The target is a conserved domain protein from Prevotella.

Target sequence: METKHQKIPADWAFCFLDGCRRKKECIRYQLGCNLPDDMEICKTVAPPVLGKPSCPRFLKAETVQVAYGFSHIFYDVKSRHSAGMRSAIRTYLGGKGTYYRYLHGEQPLMPEQQQWIRQLFAGYGYSGNVEFDRYADLPRLYAADS

Starting minibinder: QSLAELEANLSPEQKRTMRRWVRKLGHRMSMREHRELAREFPNLSSSDVQALYFRFLRQIEAEEQ

Folding the sequences together gives this model.
Amino acid sequence: METKHQKIPADWAFCFLDGCRRKKECIRYQLGCNLPDDMEICKTVAPPVLGKPSCPRFLKAETVQVAYGFSHIFYDVKSRHSAGMRSAIRTYLGGKGTYYRYLHGEQPLMPEQQQWIRQLFAGYGYSGNVEFDRYADLPRLYAADS
Amino acid sequence: QSLAELEANLSPEQKRTMRRWVRKLGHRMSMREHRELAREFPNLSSSDVQALYFRFLRQIEAEEQ
């Protein structure tokens, strides 16, 4: 059996409601089925949600490919473009400190963020595939906005 | 399909709009501003709008050398 370490947000609510009609599709229930052996206390989705027309805490279970690090994507980029493109990524990722966490692979880039970087490169005419340093398959723990 | 084809299909007004945004924001486009820009091009995907933005930015940078 493959063991994957996933960093769960501190305020995450698991779900243990066996009566839920959508439990097999819900990431909160799936993670509840696979709690770390040493976890004794956690937040949970409360039973009254079963009485509602639809669960307000439902999150579709899906696996997404995340990327870690982009230390080599500028190798073939002309020097006159590089500073501006790095500045654009830094602004997009929320500033200098956050930028370095993504650059060094300390924080995963979600598929949306990977695509944003690819479109930046495409706009500058770098049509080659953008290759991040490492990839992993992780559950999506937050709703996608579009 | 290609960015060149997408650019060629923009109206003169759409090209002026894109250049205005590029001159205003340059490399400092936030997620909010990206969404605002995409609303001005409702017939294009947000990914295509983003790529066109940076294509125009590259062009304007070359013109100002």

Nothing here was measured in a lab: both the structures and the effects of the swaps are computer predictions.

## L3Y+D48K

In the starting binder, our first baseline, Leu3 in helix 1 rests against the target's Ala122, while Asp48 in helix 4 only grazes the target's Gln119. Together the swaps are predicted to be deleterious. The mutant has no reliable placement on the target, so there are no new contacts to read. Either the larger ring or the reversed charge could be responsible.

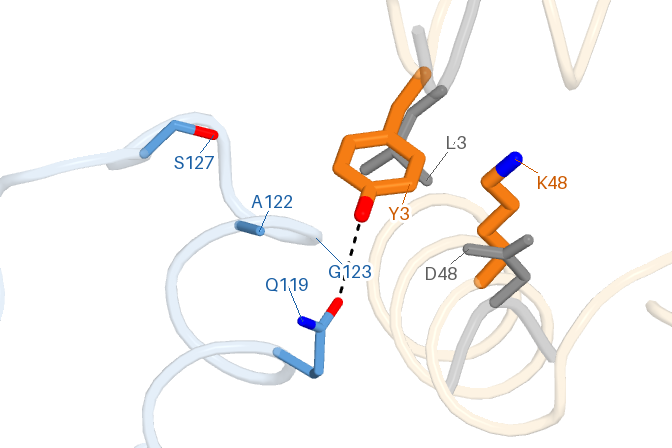
L3Y+D48K, with old side chains in gray, new ones in orange, and target residues including Gln119 and Ala122 in blue. The close-ups each come from a single predicted structure, whose polar contacts are dashed; only those that persist from model to model count as bonds in the text.

## A51N

The binder's Ala51, in helix 4, lies just within reach of the target's Gln119 and Gly123. Asparagine here is predicted to be deleterious, and no convincing complex emerges. A helical glycine like Gly123 lets another helix come very close, so there is probably little room for a longer side chain.

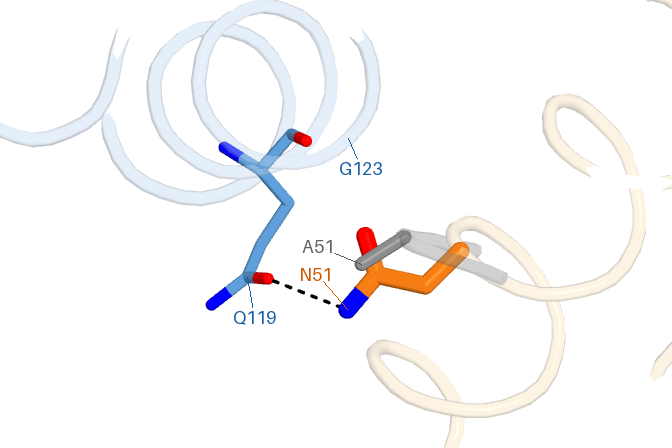
A51N beside the target's Gln119 and Gly123.

## H27L+D48E

His27, in a binder loop, lies against the target's Gly84, Ser87 and Ala88 and hydrogen bonds to its Tyr124. The other swap lengthens Asp48 near the target's Gln119. The prediction is deleterious, with the binding mode left uncertain. Leucine cannot make histidine's hydrogen bond, a plausible cost, though D48E may contribute.

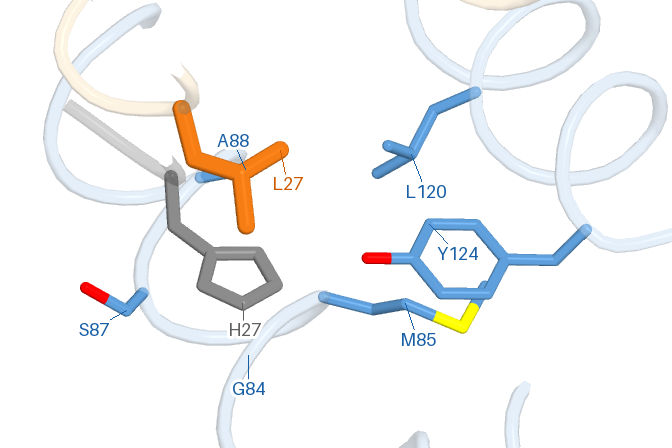
H27L with the target's Gly84, Ser87, Ala88 and Tyr124.

## R55A+R58M

Both arginines belong to binder helix 4. Arg55 covers the target's Gly123, and Arg58 contacts the target's His81 and Tyr124, hydrogen bonding to the tyrosine's backbone. Replacing both is predicted to be deleterious. Without a dependable model of the complex, it is unclear which loss matters more.

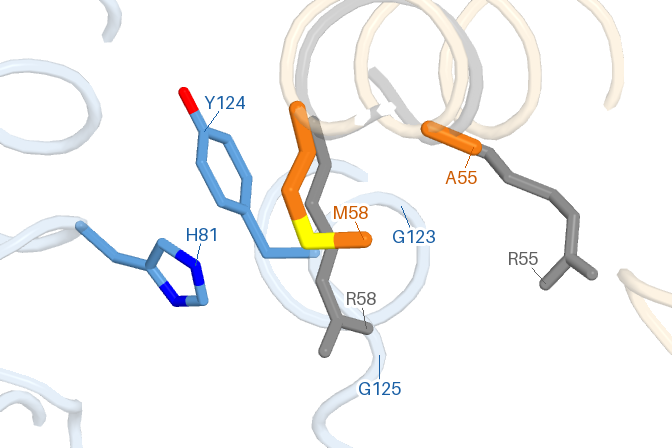
R55A+R58M near the target's His81, Gly123 and Tyr124.

## F54G

Phe54 reaches from binder helix 4 into a patch formed by the target's Ala88, Trp116, Leu120, Gly123 and Tyr124. This swap is predicted to be deleterious, and the binder no longer docks convincingly. Removing the ring probably empties the hydrophobic center of the interface, and glycine may also loosen the helix.

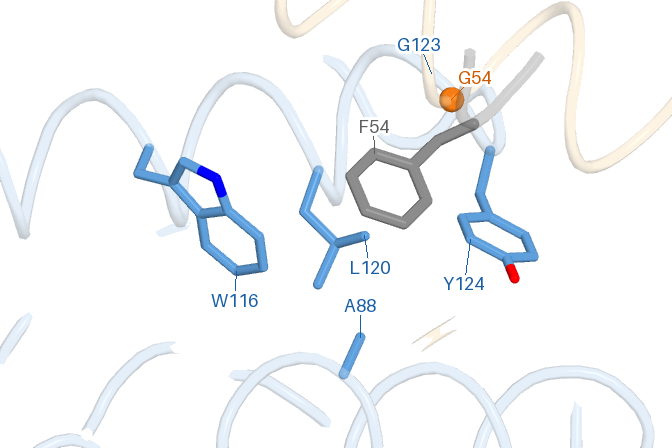
F54G among the target's Ala88, Trp116, Leu120 and Tyr124.

## H27L+R58Y

The binder's His27 and Arg58 both hydrogen bond to the target's Tyr124, with Arg58 using the tyrosine's backbone as its partner. The double mutant is predicted to be deleterious. Its position on the target is unresolved, but leucine cannot keep the first bond and a rigid tyrosine may not reach the second.

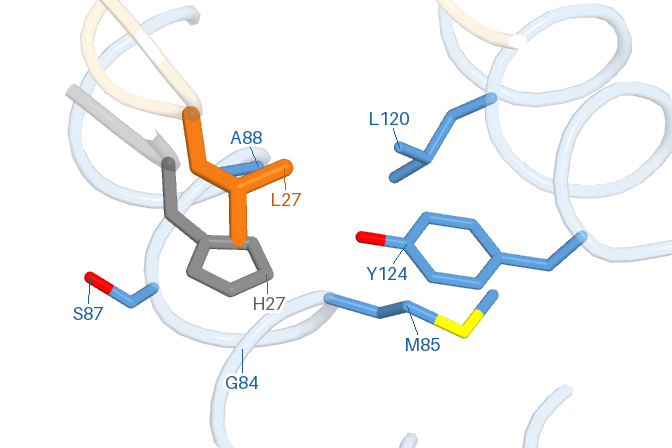
H27L, from the H27L+R58Y mutant, near the target's Gly84, Ala88 and Tyr124.

## H27F+L57W

Larger rings replace the binder's His27, which hydrogen bonds to the target's Tyr124, and Leu57 in binder helix 4, which only brushes that tyrosine. The predicted effect is deleterious, and no trustworthy arrangement results. Crowding around Tyr124 or loss of the histidine's polar contact could each explain it.

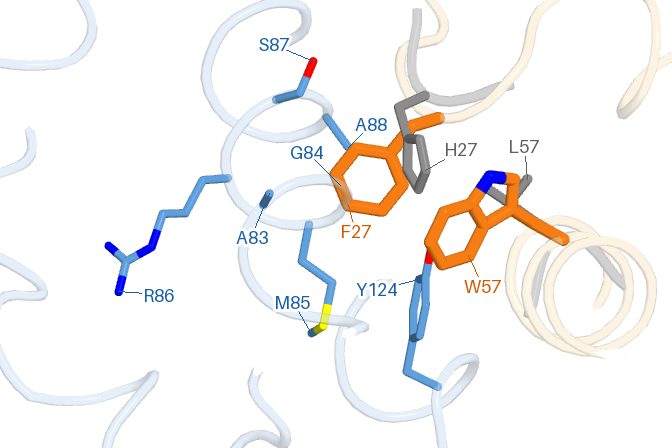
H27F+L57W laid onto the baseline's pose, with the target's Gly84, Ser87, Ala88 and Tyr124.

## H27N+A51G

The binder's His27, facing the target's Gly84, Ser87, Ala88 and Tyr124, becomes a smaller polar residue, while Ala51 loses its methyl beside the target's Gln119 and Gly123. This pair is predicted to be neutral, so the baseline stays.

Asn27 hydrogen bonds to the backbone of Gly84 and touches Ala88, but has no bond to Tyr124. Gly51 remains a marginal contact. Elsewhere, the binder's His34 and Ser47 gain hydrogen bonds to the target's Trp116 and Gln115 respectively, while some packing is lost, including Phe54 against Ala88. The swaps may both be harmless, or they may cancel.

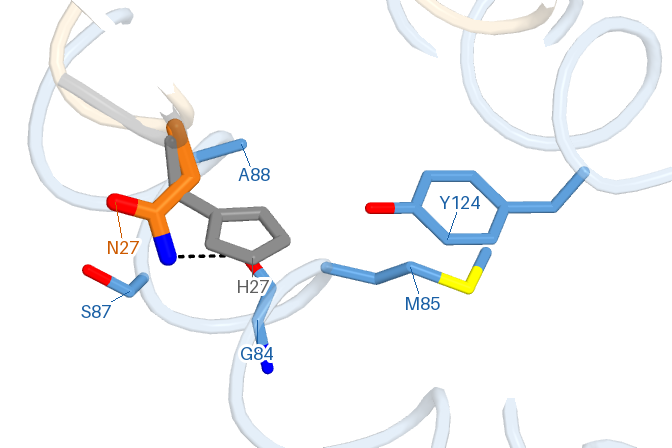
H27N beside the target's Gly84, Ala88 and Tyr124.

## L3F+R55M

The binder's Leu3 and Arg55 sit against neighboring target residues, Ala122 and Gly123. Swapping them together is predicted to be deleterious. The modelled complex is too uncertain to show whether the bulkier ring or the missing charge is to blame.

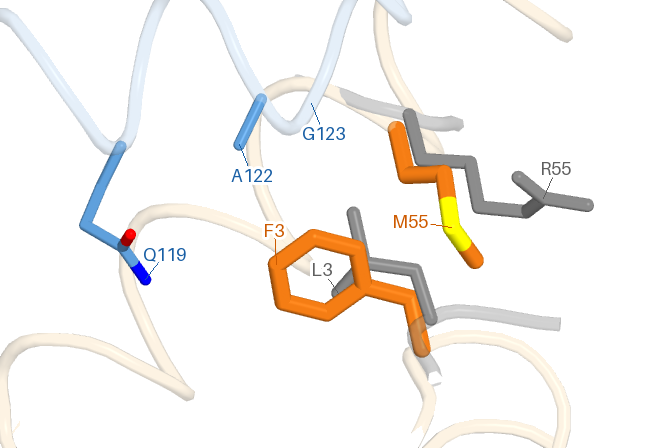
L3F+R55M near the target's Gln119, Ala122 and Gly123.

## E61V

Glu61, toward the end of binder helix 4, hydrogen bonds to the target's Tyr124. Valine is predicted to be deleterious and leaves the binder without a well-defined placement. Its side chain cannot accept a hydrogen bond and is less comfortable in a helix, and either could matter.

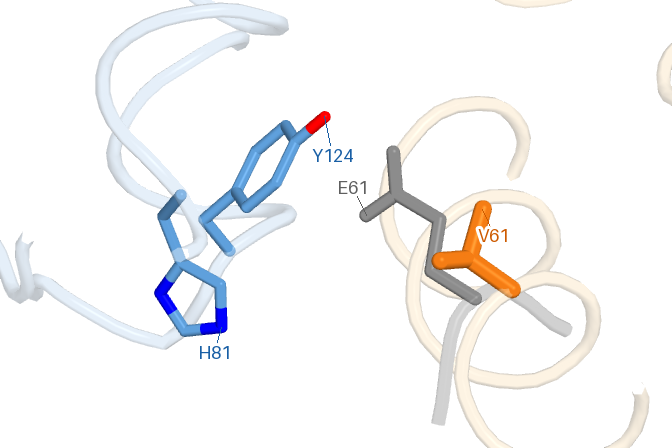
E61V with the target's His81 and Tyr124.

## A51G

The only change is removal of the methyl from the binder's Ala51, which skims the target's Gln119 and Gly123. The swap is predicted to be strongly beneficial, and this mutant becomes the baseline.

Gly51 itself still makes little contact. However, the binder's Ser47, a helical turn away, gains hydrogen bonds to the target's Gln115 and Gln119 in place of packing against Gln119, and the binder's Phe54 loses contact with Gly123. The likely explanation is that the helices settle together better without the methyl. Since H27N+A51G was neutral, H27N appears to cancel this gain.

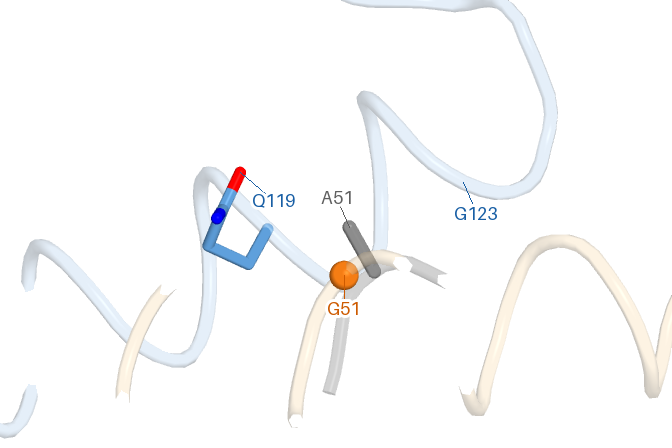
A51G opposite the target's Gln119 and Gly123.

## H27L+R58K

In the new baseline, the binder's His27 touches the target's Gly84 and Ala88 and hydrogen bonds to its Tyr124. The binder's Arg58 lies along that tyrosine and bonds to its backbone. This mutant is predicted to be strongly deleterious.

Lys58 keeps the arginine's contacts, whereas Leu27 retains only Gly84, and the binder's Phe54 loses Tyr124. That points toward H27L, although neither swap is tested alone.

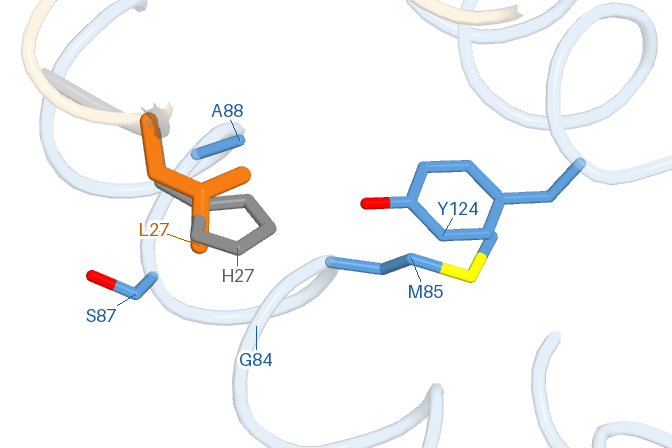
H27L, from the H27L+R58K mutant, with the target's Gly84, Ala88 and Tyr124.

## G51S

Serine adds a small polar side chain where the binder's Gly51 faces the target's Gln119 and Gly123. The prediction is strongly deleterious, with no credible docked structure. Alanine, asparagine and serine all fare worse than glycine, which suggests that space is the constraint here.

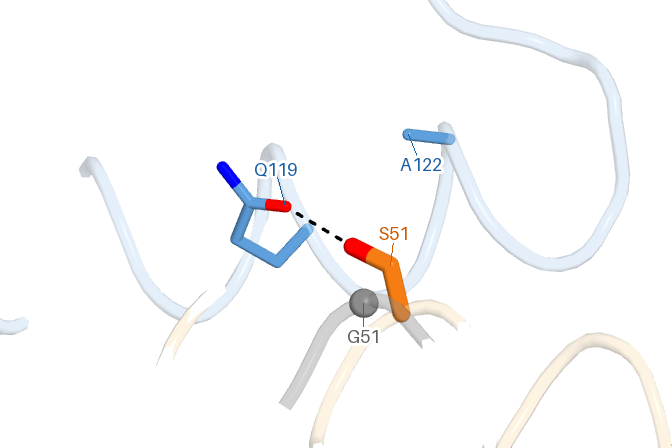
G51S near the target's Gln119 and Ala122.

## E40L+R58A

Glu40, in binder helix 3, has no consistent contact with the target, while Arg58 leans on the target's Tyr124 and bonds to its backbone. The pair is predicted to be beneficial, and both swaps join the baseline.

Ala58 still touches Tyr124 without the hydrogen bond, so that bond looks dispensable. Leu40 stays off the interface. Alanine may favor the helix, or leucine may help the binder's own fold, but the contacts do not explain the gain.

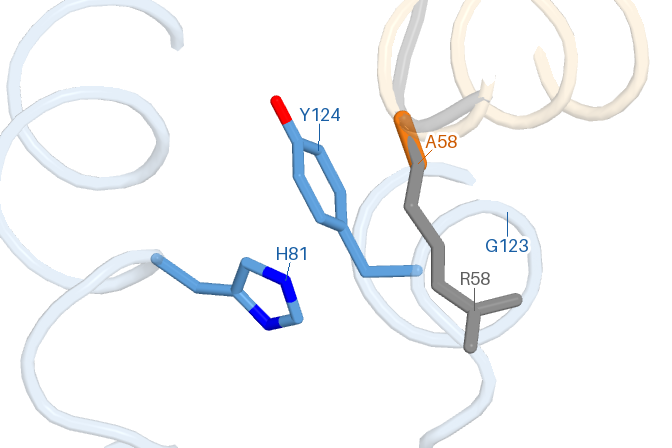
R58A with the target's His81, Gly123 and Tyr124.

## L3G+M31S

Two hydrophobic binder residues shrink: Leu3, against the target's Ala122, and Met31 in helix 3, against the target's Tyr92. The combination is predicted to be deleterious.

Ser31 still reaches Tyr92, but Gly3 makes no lasting contact. The binder's Phe54 trades the target's Ala88 and Tyr124 for Gln119, and the binder's Arg55 leaves the target's Gly123. One or both of the larger side chains may help hold helix 4 in position.

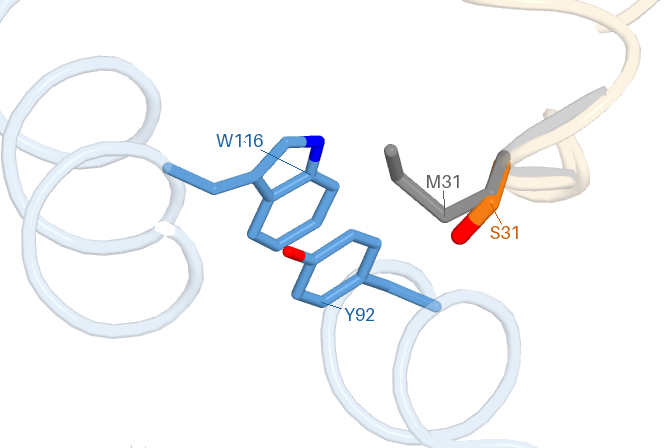
M31S beside the target's Tyr92 and Trp116.

## R28Q+G51A

Arg28, in a binder loop, makes glancing contact with the target's Thr91, as Gly51 does with the target's Gln119 and Gly123. These swaps are predicted to be deleterious.

Gln28 gains hydrogen bonds to the target's Ser87 and Thr91, and the binder's Gln50 gains one to the backbone of the target's Trp116. Ala51 still makes little contact, while the binder's His34, Ser47 and Glu61 lose interactions with the target's Trp116, Gln115 and Tyr124 respectively. Given the result for A51G alone, the restored methyl probably outweighs any benefit from the new bonds.

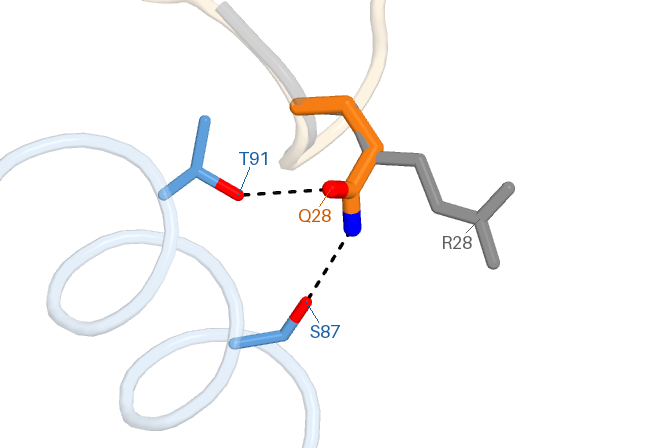
R28Q with the target's Ser87 and Thr91.

## A58I

The binder's Ala58 sits against the target's Tyr124. Isoleucine in its place is predicted to be strongly deleterious.

Ile58 still touches the tyrosine, but the binder's Glu61 loses both its hydrogen bond and its packing there. The binder's His34 also leaves the target's Trp116, and new bonds from the binder's Asp48 and Gln50 do not compensate. A side chain branched close to the backbone may crowd this spot in a way that small alanine and flexible arginine avoid.

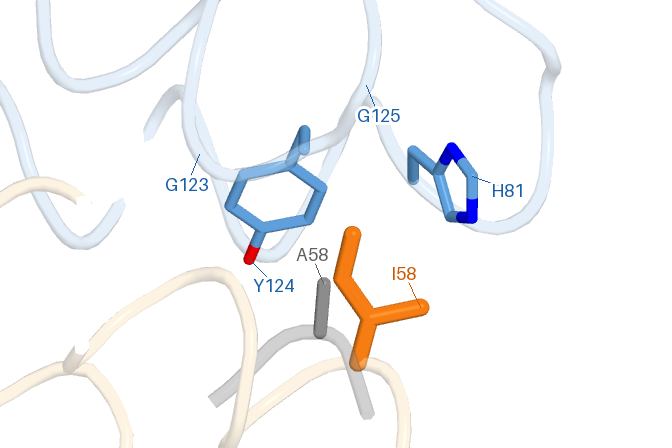
A58I near the target's His81, Gly123 and Tyr124.

## V22A+Q50A

Val22, in binder helix 2, has no persistent target contact, and Gln50, in helix 4, lies against the target's Trp116. Trimming both to alanine is predicted to be beneficial, and both swaps are kept.

Ala50 maintains contact with Trp116, and Ala22 remains off the interface. The binder's Arg35 gains a salt bridge with the target's Asp145, and its Asp48 a hydrogen bond to the target's Gln119. The binder's Ser47 gives up hydrogen bonds to the target's Gln115 and Gln119, though a backbone bond to Gln119 remains. A methyl may suit the tryptophan ring better than a polar amide, but V22A could also contribute through the fold.

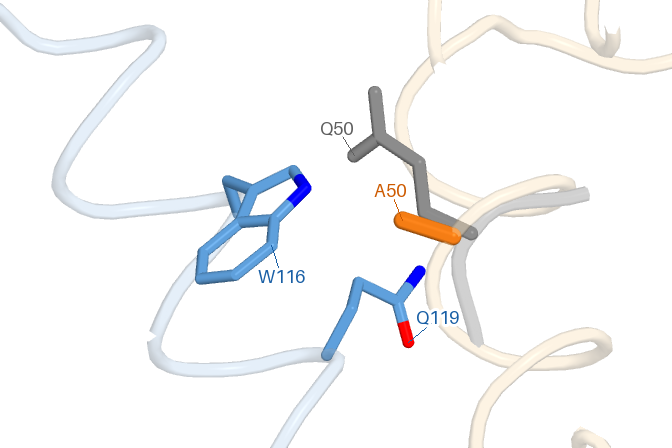
Q50A beside the target's Trp116 and Gln119.

## The final design

The best design carries V22A+E40L+Q50A+A51G+R58A. It is predicted to be far better than the start, and its interface is modelled with confidence.

Final sequence: QSLAELEANLSPEQKRTMRRWARKLGHRMSMREHRELARLFPNLSSSDVAGLYFRFLAQIEAEEQ

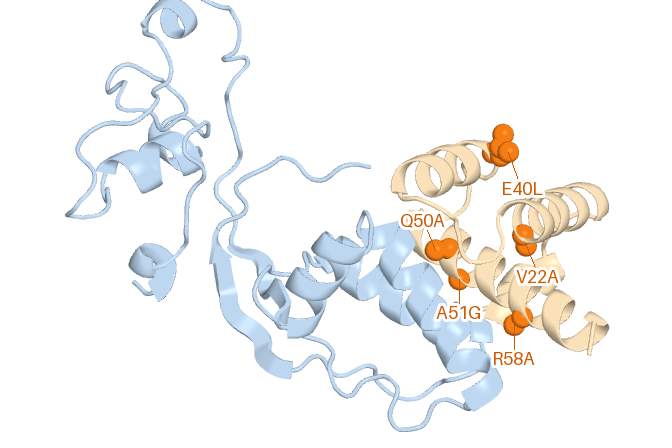
The final complex, with the target in pale blue, the binder in pale orange, and side chains that differ from the start as orange spheres.

## What this target wants

The predictions favor a binder helix lying close along the target helix that runs from Gln115 to Tyr124. Its anchor is the aromatic Phe54, set among the target's Ala88, Trp116, Leu120 and Tyr124. The binder positions around it do best small: glycine at 51 has the clearest support, while the alanines at 50 and 58 each arrive with a second swap.

Around that center, the predictions favor the binder's His27 and Glu61 as hydrogen-bond partners for the target's Tyr124. On evidence from paired swaps only, they also favor keeping the binder's Leu3, Met31 and Arg55 against the target's Ala122, Tyr92 and Gly123. The binder's Ser47, Asp48 and Arg35 add polar contacts in the final model.

The changes they disfavor in the binder are adding a side chain at 51, placing branched isoleucine at 58, removing the ring at 54, and putting hydrophobic residues at 27 or 61. Extra hydrogen bonds are not expected to help much if they come at the cost of the close fit between the helices.